Q: What is the target?

A: A glyoxalase-like domain-containing protein from a Marinimicrobia bacterium, possibly just one domain of it. The binder is a 70-residue minibinder.

Q: Here are the starting sequences.

Target: MKTSKKQSPEFRMSKNIALNSQNWEQSVAFYQSVMGLNIKKNETHVEVQNGPITMFVQENPNMSPLVMEYYVDDLHTARAYLKSHGCKVIKWEGKGKDCYMKDPFGLTFNLWETTK

Binder: SNPDKAKGWTYEELKILVELVEKLYAPFRAQVEAKDRAGKLTDQERTQHEQFGMTLQFVRDQLAIKKAAQ

In silico complex, binder last:
Amino acid sequence: MKTSKKQSPEFRMSKNIALNSQNWEQSVAFYQSVMGLNIKKNETHVEVQNGPITMFVQENPNMSPLVMEYYVDDLHTARAYLKSHGCKVIKWEGKGKDCYMKDPFGLTFNLWETTK
Amino acid sequence: SNPDKAKGWTYEELKILVELVEKLYAPFRAQVEAKDRAGKLTDQERTQHEQFGMTLQFVRDQLAIKKAAQ
Repeated sequence: MKTSKKQSPEFRMSKNIALNSQNWEQSVAFYQSVMGLNIKKNETHVEVQNGPITMFVQENPNMSPLVMEYYVDDLHTARAYLKSHGCKVIKWEGKGKDCYMKDPFGLTFNLWETTK
Repeated sequence: SNPDKAKGWTYEELKILVELVEKLYAPFRAQVEAKDRAGKLTDQERTQHEQFGMTLQFVRDQLAIKKAAQ
């Protein structure tokens, strides 16, 4: 059986992004007061709406400052393909959860499997 | 290469994304530069600045791809 390494899965940018801030409350004050964006607060993060884009502002000082999210058809295939190209799985807690990947340059991104 | 990852985005939506990321980057860069001038920038903070710059370039590239496809 030929490996899936030779096939290129489709990666589709979602309209959700994560902003990992050193001080999320100060960051939120900036986005709300200075940039005038709509916010929705909860206990662990703030959602900032900018047109079609939802920004999830969270306090996570050890992560990439900005984490993009990609939809894939099949998470297993996508992870295998990305690992064969030098990516690493940072954190995955199972189906229906975030799948955080690190690219070969250290940049973190998130994968989500779409419903087929 | 930088293949098209934004098939479900309009050109105008990508312009909004690039503008947002540019506005986020400017104060982050200013903070990094001030710390660097003060000799207080850590290796981790330097890496995070590089990562932010790479993300900005990626979204700019997606906008350029979308513009060329119009």

Where do they meet?

A: The binder lays two helices and its N-terminal loop across target strands, loops and a helical edge. The site includes the target's nonpolar Met13, Met35, Ile53, Met55, Leu66 and Met68, alongside its charged Lys15. All structures and binding effects here are evaluated in silico, not measured. Each mutant is built on the best design so far, the incumbent, and compared with it.

Q: Take leucine in place of Ala6, a binder loop residue that grazes the target's Met13. What happens?

A: The mutant underperforms in silico. Leucine does rest against Met13, and binder Leu17 reaches target Met68, but Met13 loses its backbone hydrogen bond with binder Lys5 and its contact with binder Phe58. The added bulk probably displaces the loop.

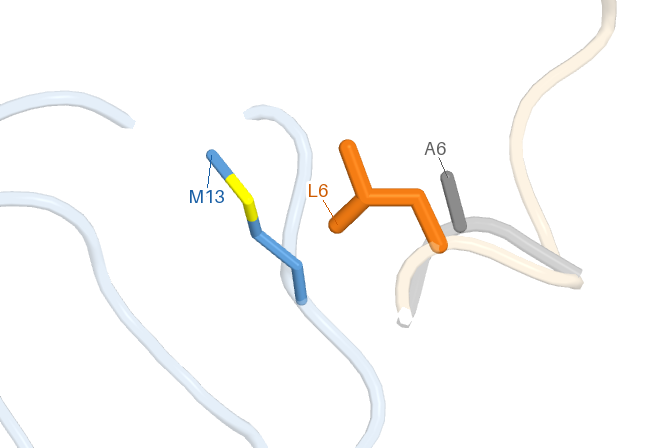
Leucine (orange) in place of Ala6 (gray), with target Met13 (blue), in the colours used for all close-ups. Each close-up shows one of several predicted models, with close polar atoms joined by dashes; the text follows the consensus of the predictions, so the two can differ.

Q: What about arginine in place of Lys23, which leans on target Met35 from the binder's first helix?

A: The change is predicted to be neutral, so lysine stays. Arginine keeps the Met35 contact, and binder Leu20 picks up target Ile53. Both long side chains presumably offer methionine a similar surface.

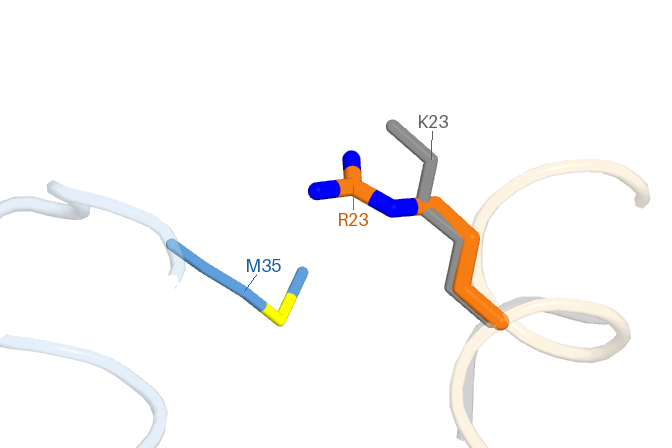
Arginine in place of Lys23, with target Met35.

Q: Binder Glu13, in the first helix, forms a salt bridge with target Lys15 and touches Pro52. How does serine in place of Glu13 fare?

A: It is predicted to diminish binding sharply, and the mutant has no reliable docked arrangement. Serine is short and uncharged, so the likely cost is the charge pairing with Lys15.

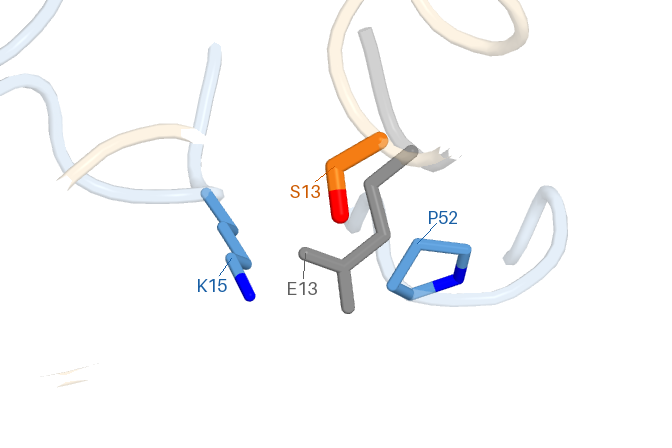
Serine in place of Glu13, overlaid on the earlier design's pose, with target Lys15 and Pro52.

Q: And serine in place of Leu17, a first-helix residue that sits against target Ile53?

A: The modelled interaction gets far weaker, and the binder cannot be placed with confidence. A small polar group probably fails to fill the nonpolar space that leucine occupies.

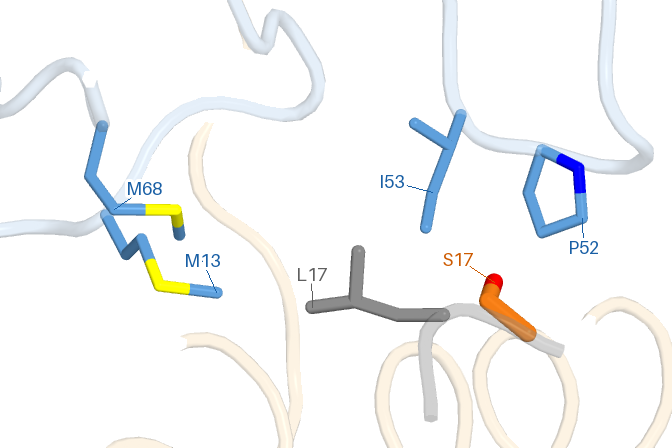
Serine in place of Leu17, with target Met13, Pro52, Ile53 and Met68.

Q: Pro27, also in the binder's first helix, has no consistent target contact. What does asparagine in place of Pro27 do?

A: This mutant outperforms the incumbent in silico and replaces it. Asparagine only brushes target Phe30, while binder Leu17 gains a contact with target Ile17. Proline lacks the backbone NH used in helical hydrogen bonding, so removing it may let the helix settle more comfortably.

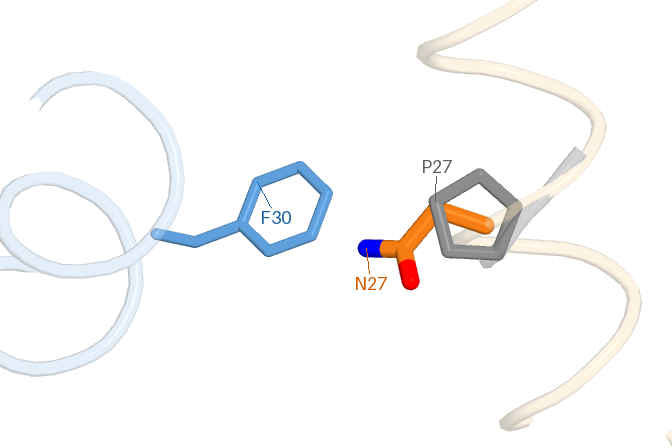
Asparagine in place of Pro27, with target Phe30.

Q: In the binder's second helix, Phe52 covers target Pro65 and Leu66. How about glutamate in place of Phe52?

A: That is predicted to be deleterious. Glutamate keeps Pro65 but loses Leu66. Binder Phe28 also leaves Pro65, and hydrogen bonds disappear between binder Gly8 and target Lys15, and between binder Gln48 and target Pro61. A charge seems poorly suited to this nonpolar patch.

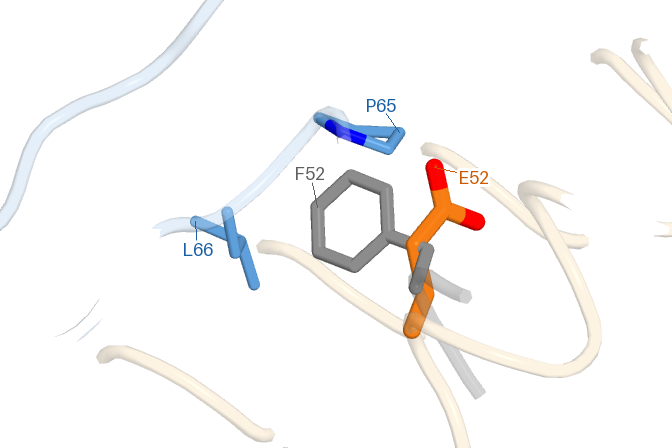
Glutamate in place of Phe52, with target Pro65 and Leu66.

Q: Binder Gln44, in the same helix, hydrogen-bonds to target Asn62 and the backbone of Pro61. What comes of threonine in place of Gln44?

A: Predicted binding is essentially unchanged, and glutamine stays. The shorter threonine merely skims Asn62, and binder Lys23 slips off target Met35. Those hydrogen bonds apparently add little, perhaps because water can satisfy the same groups.

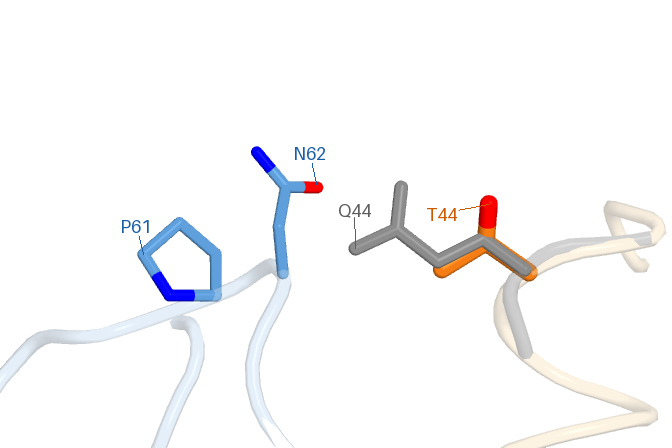
Threonine in place of Gln44, with target Pro61 and Asn62.

Q: What of glycine in place of Ser1, at the binder's N-terminus, which has no lasting contact with the target?

A: It is neutral in silico and is not kept. Glycine makes no steady contact either, as expected for a free end.

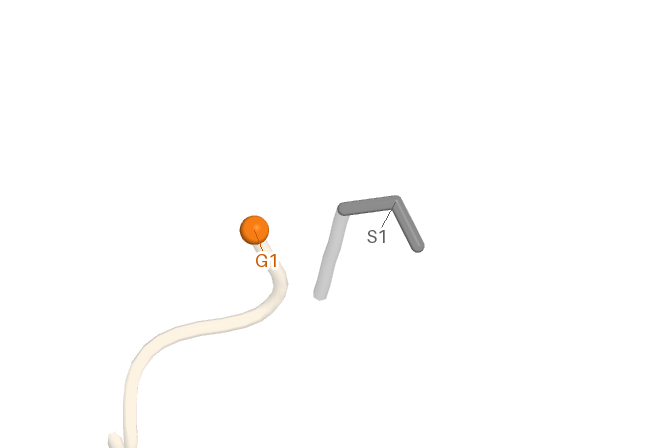
Glycine in place of Ser1, with the old binder overlaid on the new pose and no target residue near enough to draw.

Q: Leu20, in the binder's first helix, touches target Asn50. What follows from phenylalanine in place of Leu20?

A: The change is predicted to boost binding, and the mutant becomes the incumbent. The ring keeps Asn50 and reaches the target's Ile17, Met35, Leu37, Ile53 and Met55. Binder Leu24 gains target Leu66, although binder Lys23 loses Met35. The larger side chain seems to fill a hydrophobic pocket that leucine leaves partly empty.

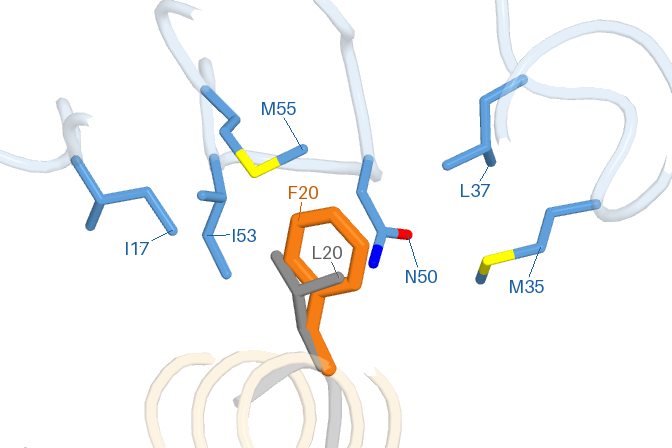
Phenylalanine in place of Leu20, with target Ile17, Met35, Leu37, Asn50, Ile53 and Met55.

Q: Does alanine in place of Gly53 matter? That residue in the binder's second helix makes no regular target contact.

A: The mutant performs about like the incumbent in silico, so glycine remains. Alanine also stays clear of the target, while binder Lys23 regains target Met35. Alanine generally favors helices, but no benefit shows here.

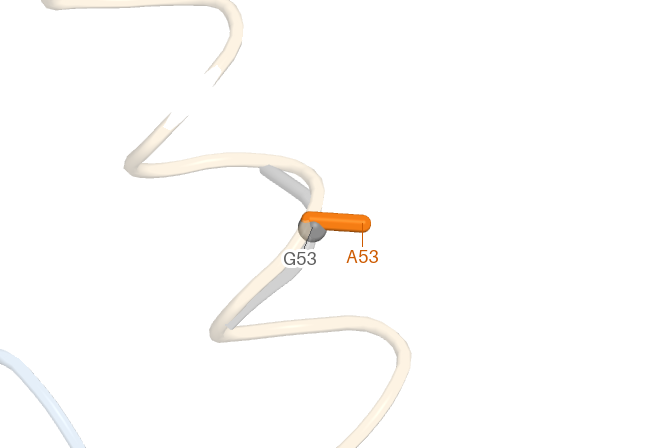
Alanine in place of Gly53, with no target residue near enough to draw.

Q: How does glycine in place of Ser1 fare now that the binder carries Phe20? The serine still has no stable partner on the target.

A: The prediction is again neutral, and serine stays. Glycine finds no partner either. Binder Lys23 returns to target Met35 here too, suggesting that this contact comes and goes with little consequence.

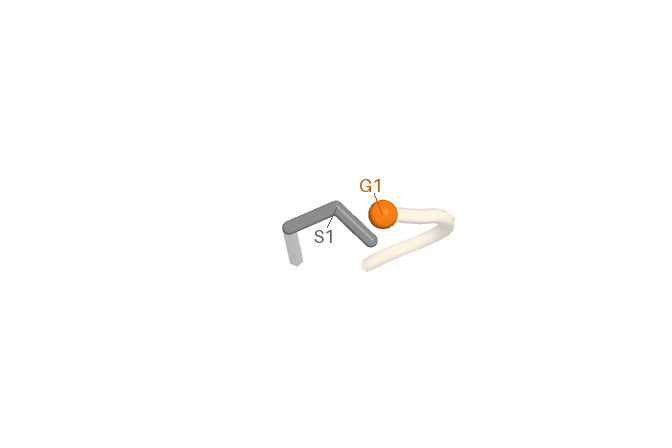
Glycine in place of Ser1, with no target residue near enough to draw.

Q: Binder Leu17 now touches both Ile17 and Ile53 of the target. What about valine in place of Leu17?

A: The mutant underperforms badly in silico and yields no trustworthy pose. Together with the serine result, this suggests that being nonpolar is not enough and that leucine's reach matters. Valine is shorter and branches next to the backbone, which also suits a helix less well.

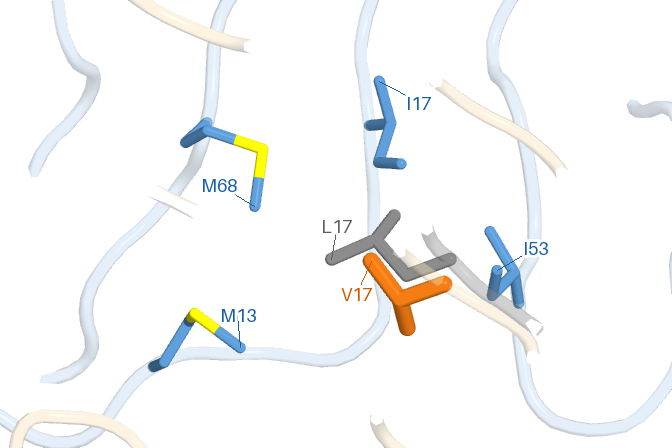
Valine in place of Leu17, with target Met13, Ile17, Ile53 and Met68.

Q: In the incumbent, binder loop residue Lys5 lies against target Tyr70. What is the effect of leucine in place of Lys5?

A: The modelled interaction gets stronger, and the change is carried forward. Leucine nestles among the target's Phe11, Met13 and Tyr70 and forms a backbone hydrogen bond with Met13. In the binder's second helix, Gln51 gains a hydrogen bond to target Gly106, Met54 meets Phe105, and Phe58 meets Tyr70. Binder Trp9, Ile16 and Leu24 give up target Ser14, Ile53 and Leu66, respectively. A nonpolar side chain probably anchors the loop better in this greasy cluster.

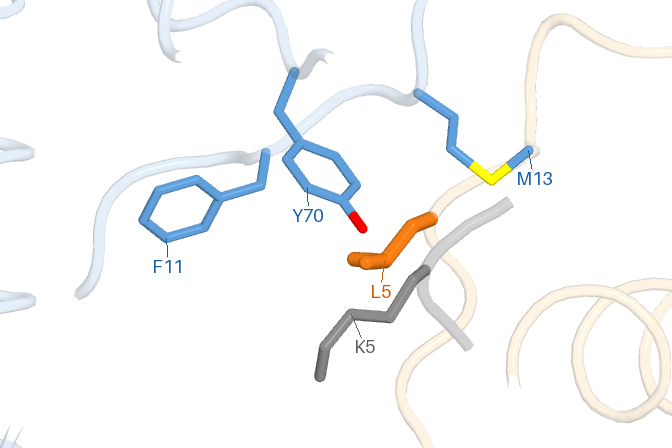
Leucine in place of Lys5, with target Phe11, Met13 and Tyr70.

Q: Binder Gln51 has that bond to the Gly106 backbone and also touches target Ser64 and Leu107. How does aspartate in place of Gln51 do?

A: It is predicted to diminish binding. Aspartate hydrogen-bonds to Ser64 and forms a salt bridge with target Lys102, and the binder adds some packing elsewhere, but the Gly106 bond and Leu107 contact go. Aspartate is shorter and its side chain cannot donate a hydrogen bond, which may cost more than the new salt bridge repays.

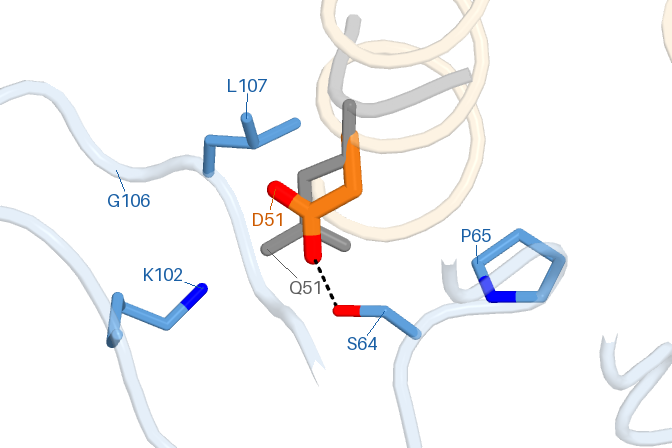
Aspartate in place of Gln51, with target Ser64, Pro65, Lys102, Gly106 and Leu107.

Q: What about tyrosine in place of Lys23, the binder residue currently resting on target Met35?

A: The modelled interaction is about as strong as before, so lysine is retained. Tyrosine trades Met35 for the target's Phe30 and Tyr31. With arginine also neutral, this position appears tolerant of different large side chains.

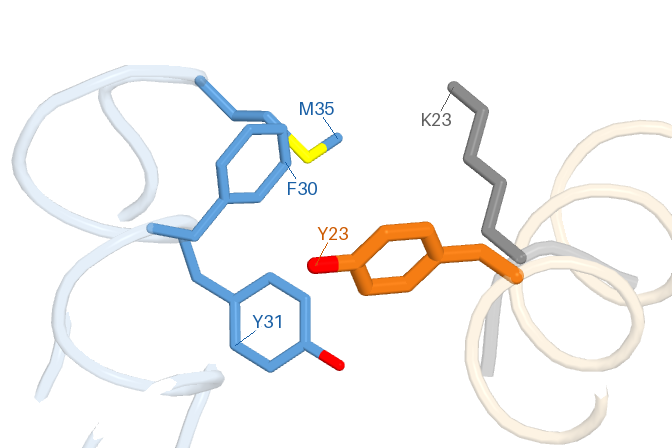
Tyrosine in place of Lys23, with target Phe30, Tyr31 and Met35.

Q: Binder Glu13 still pairs with target Lys15 beside Pro52. What happens with leucine in place of Glu13?

A: The change is predicted to be strongly deleterious. Leucine touches Lys15, Pro52 and Ile53 but cannot form the salt bridge. Binder Ile16 loses target Pro52 and binder Phe58 loses target Met68, and a new salt bridge between binder Lys7 and target Glu10 does not compensate. Nonpolar contact seems no substitute for the charge.

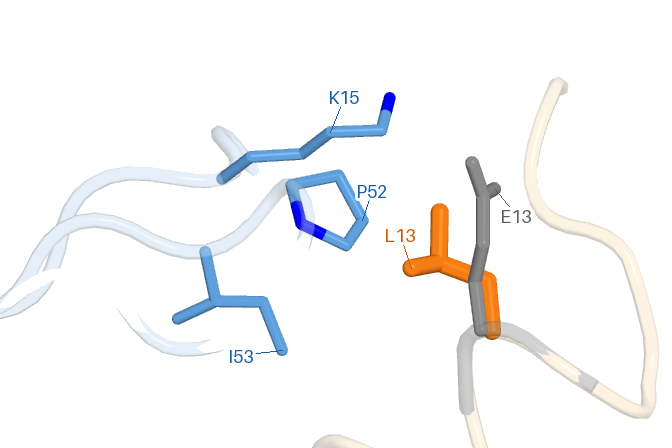
Leucine in place of Glu13, with target Lys15, Pro52 and Ile53.

Q: Phe28, in the binder's first helix, lies on target Pro65. How about methionine in place of Phe28?

A: No real difference is predicted, and phenylalanine stays. Methionine also covers Pro65, so this contact probably needs nonpolar surface more than an aromatic ring.

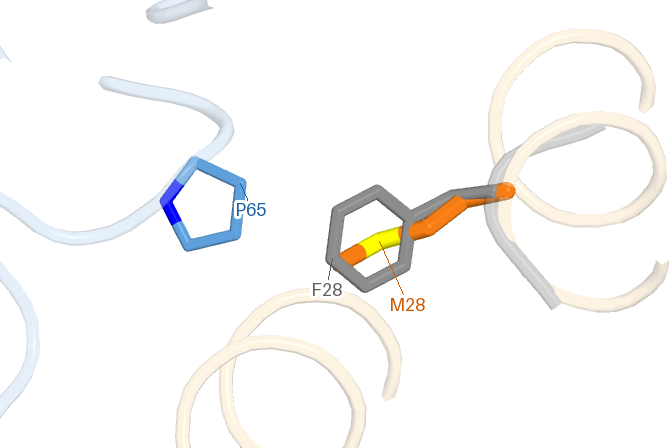
Methionine in place of Phe28, with target Pro65.

Q: And phenylalanine in place of Glu13, the binder's partner for target Lys15 and Pro52?

A: This mutant underperforms by a wide margin in silico. The ring contacts Lys15, Pro52 and Ile53, and binder Met54 and Phe58 gain target Gly106 and Leu107. However, the salt bridge vanishes, along with binder Leu5's hydrogen bond to target Met13, binder Gln51's to target Gly106, and binder Trp9's contact with Ile53. Small, aliphatic and aromatic replacements all fare poorly, which points to the missing negative charge.

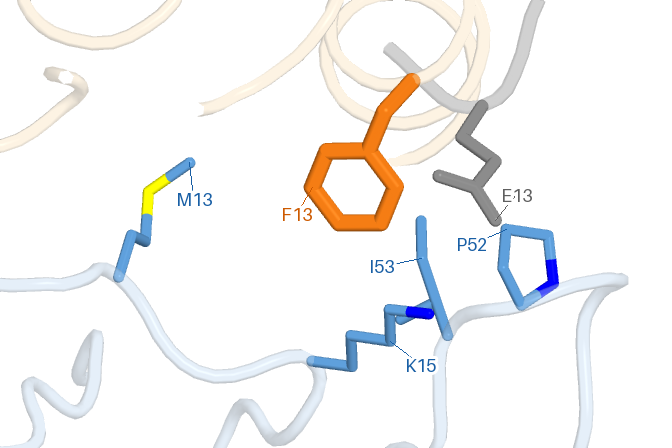
Phenylalanine in place of Glu13, with target Met13, Lys15, Pro52 and Ile53.

Q: Which design comes out best overall?

A: The one with leucine in place of Lys5, phenylalanine in place of Leu20 and asparagine in place of Pro27. It far outperforms the starting design in silico, and its interface is predicted with confidence.

Final binder: SNPDLAKGWTYEELKILVEFVEKLYANFRAQVEAKDRAGKLTDQERTQHEQFGMTLQFVRDQLAIKKAAQ

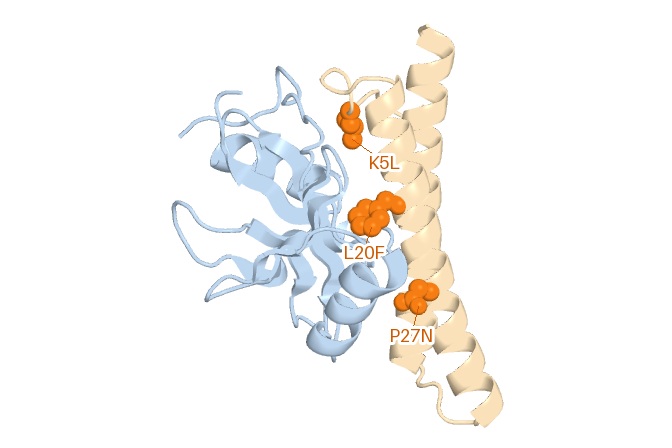
The final complex, with the target pale blue, the binder pale orange and side chains that differ from the start as orange spheres.

Q: What does this target want from a binder?

A: The predictions favor well-fitted hydrophobic packing plus a specific charge pair. In the binder's first helix, that means glutamate at 13 facing target Lys15, leucine at 17 against target Ile17 and Ile53, and phenylalanine at 20 in the pocket lined by target Met35, Leu37 and Met55. Asparagine is favored over proline at 27. The binder's loop does better with leucine at 5, among target Phe11, Met13 and Tyr70, and small alanine at 6. Its second helix favors glutamine at 51, bonding to the target's Gly106 backbone, and nonpolar phenylalanine at 52 over target Pro65 and Leu66.

Binder positions 1, 23, 28, 44 and 53 tolerate the changes tried. The predictions argue against removing the charge at 13, shortening 17, adding bulk at 6, or putting an acid at 51 or 52, even when the change brings new contacts.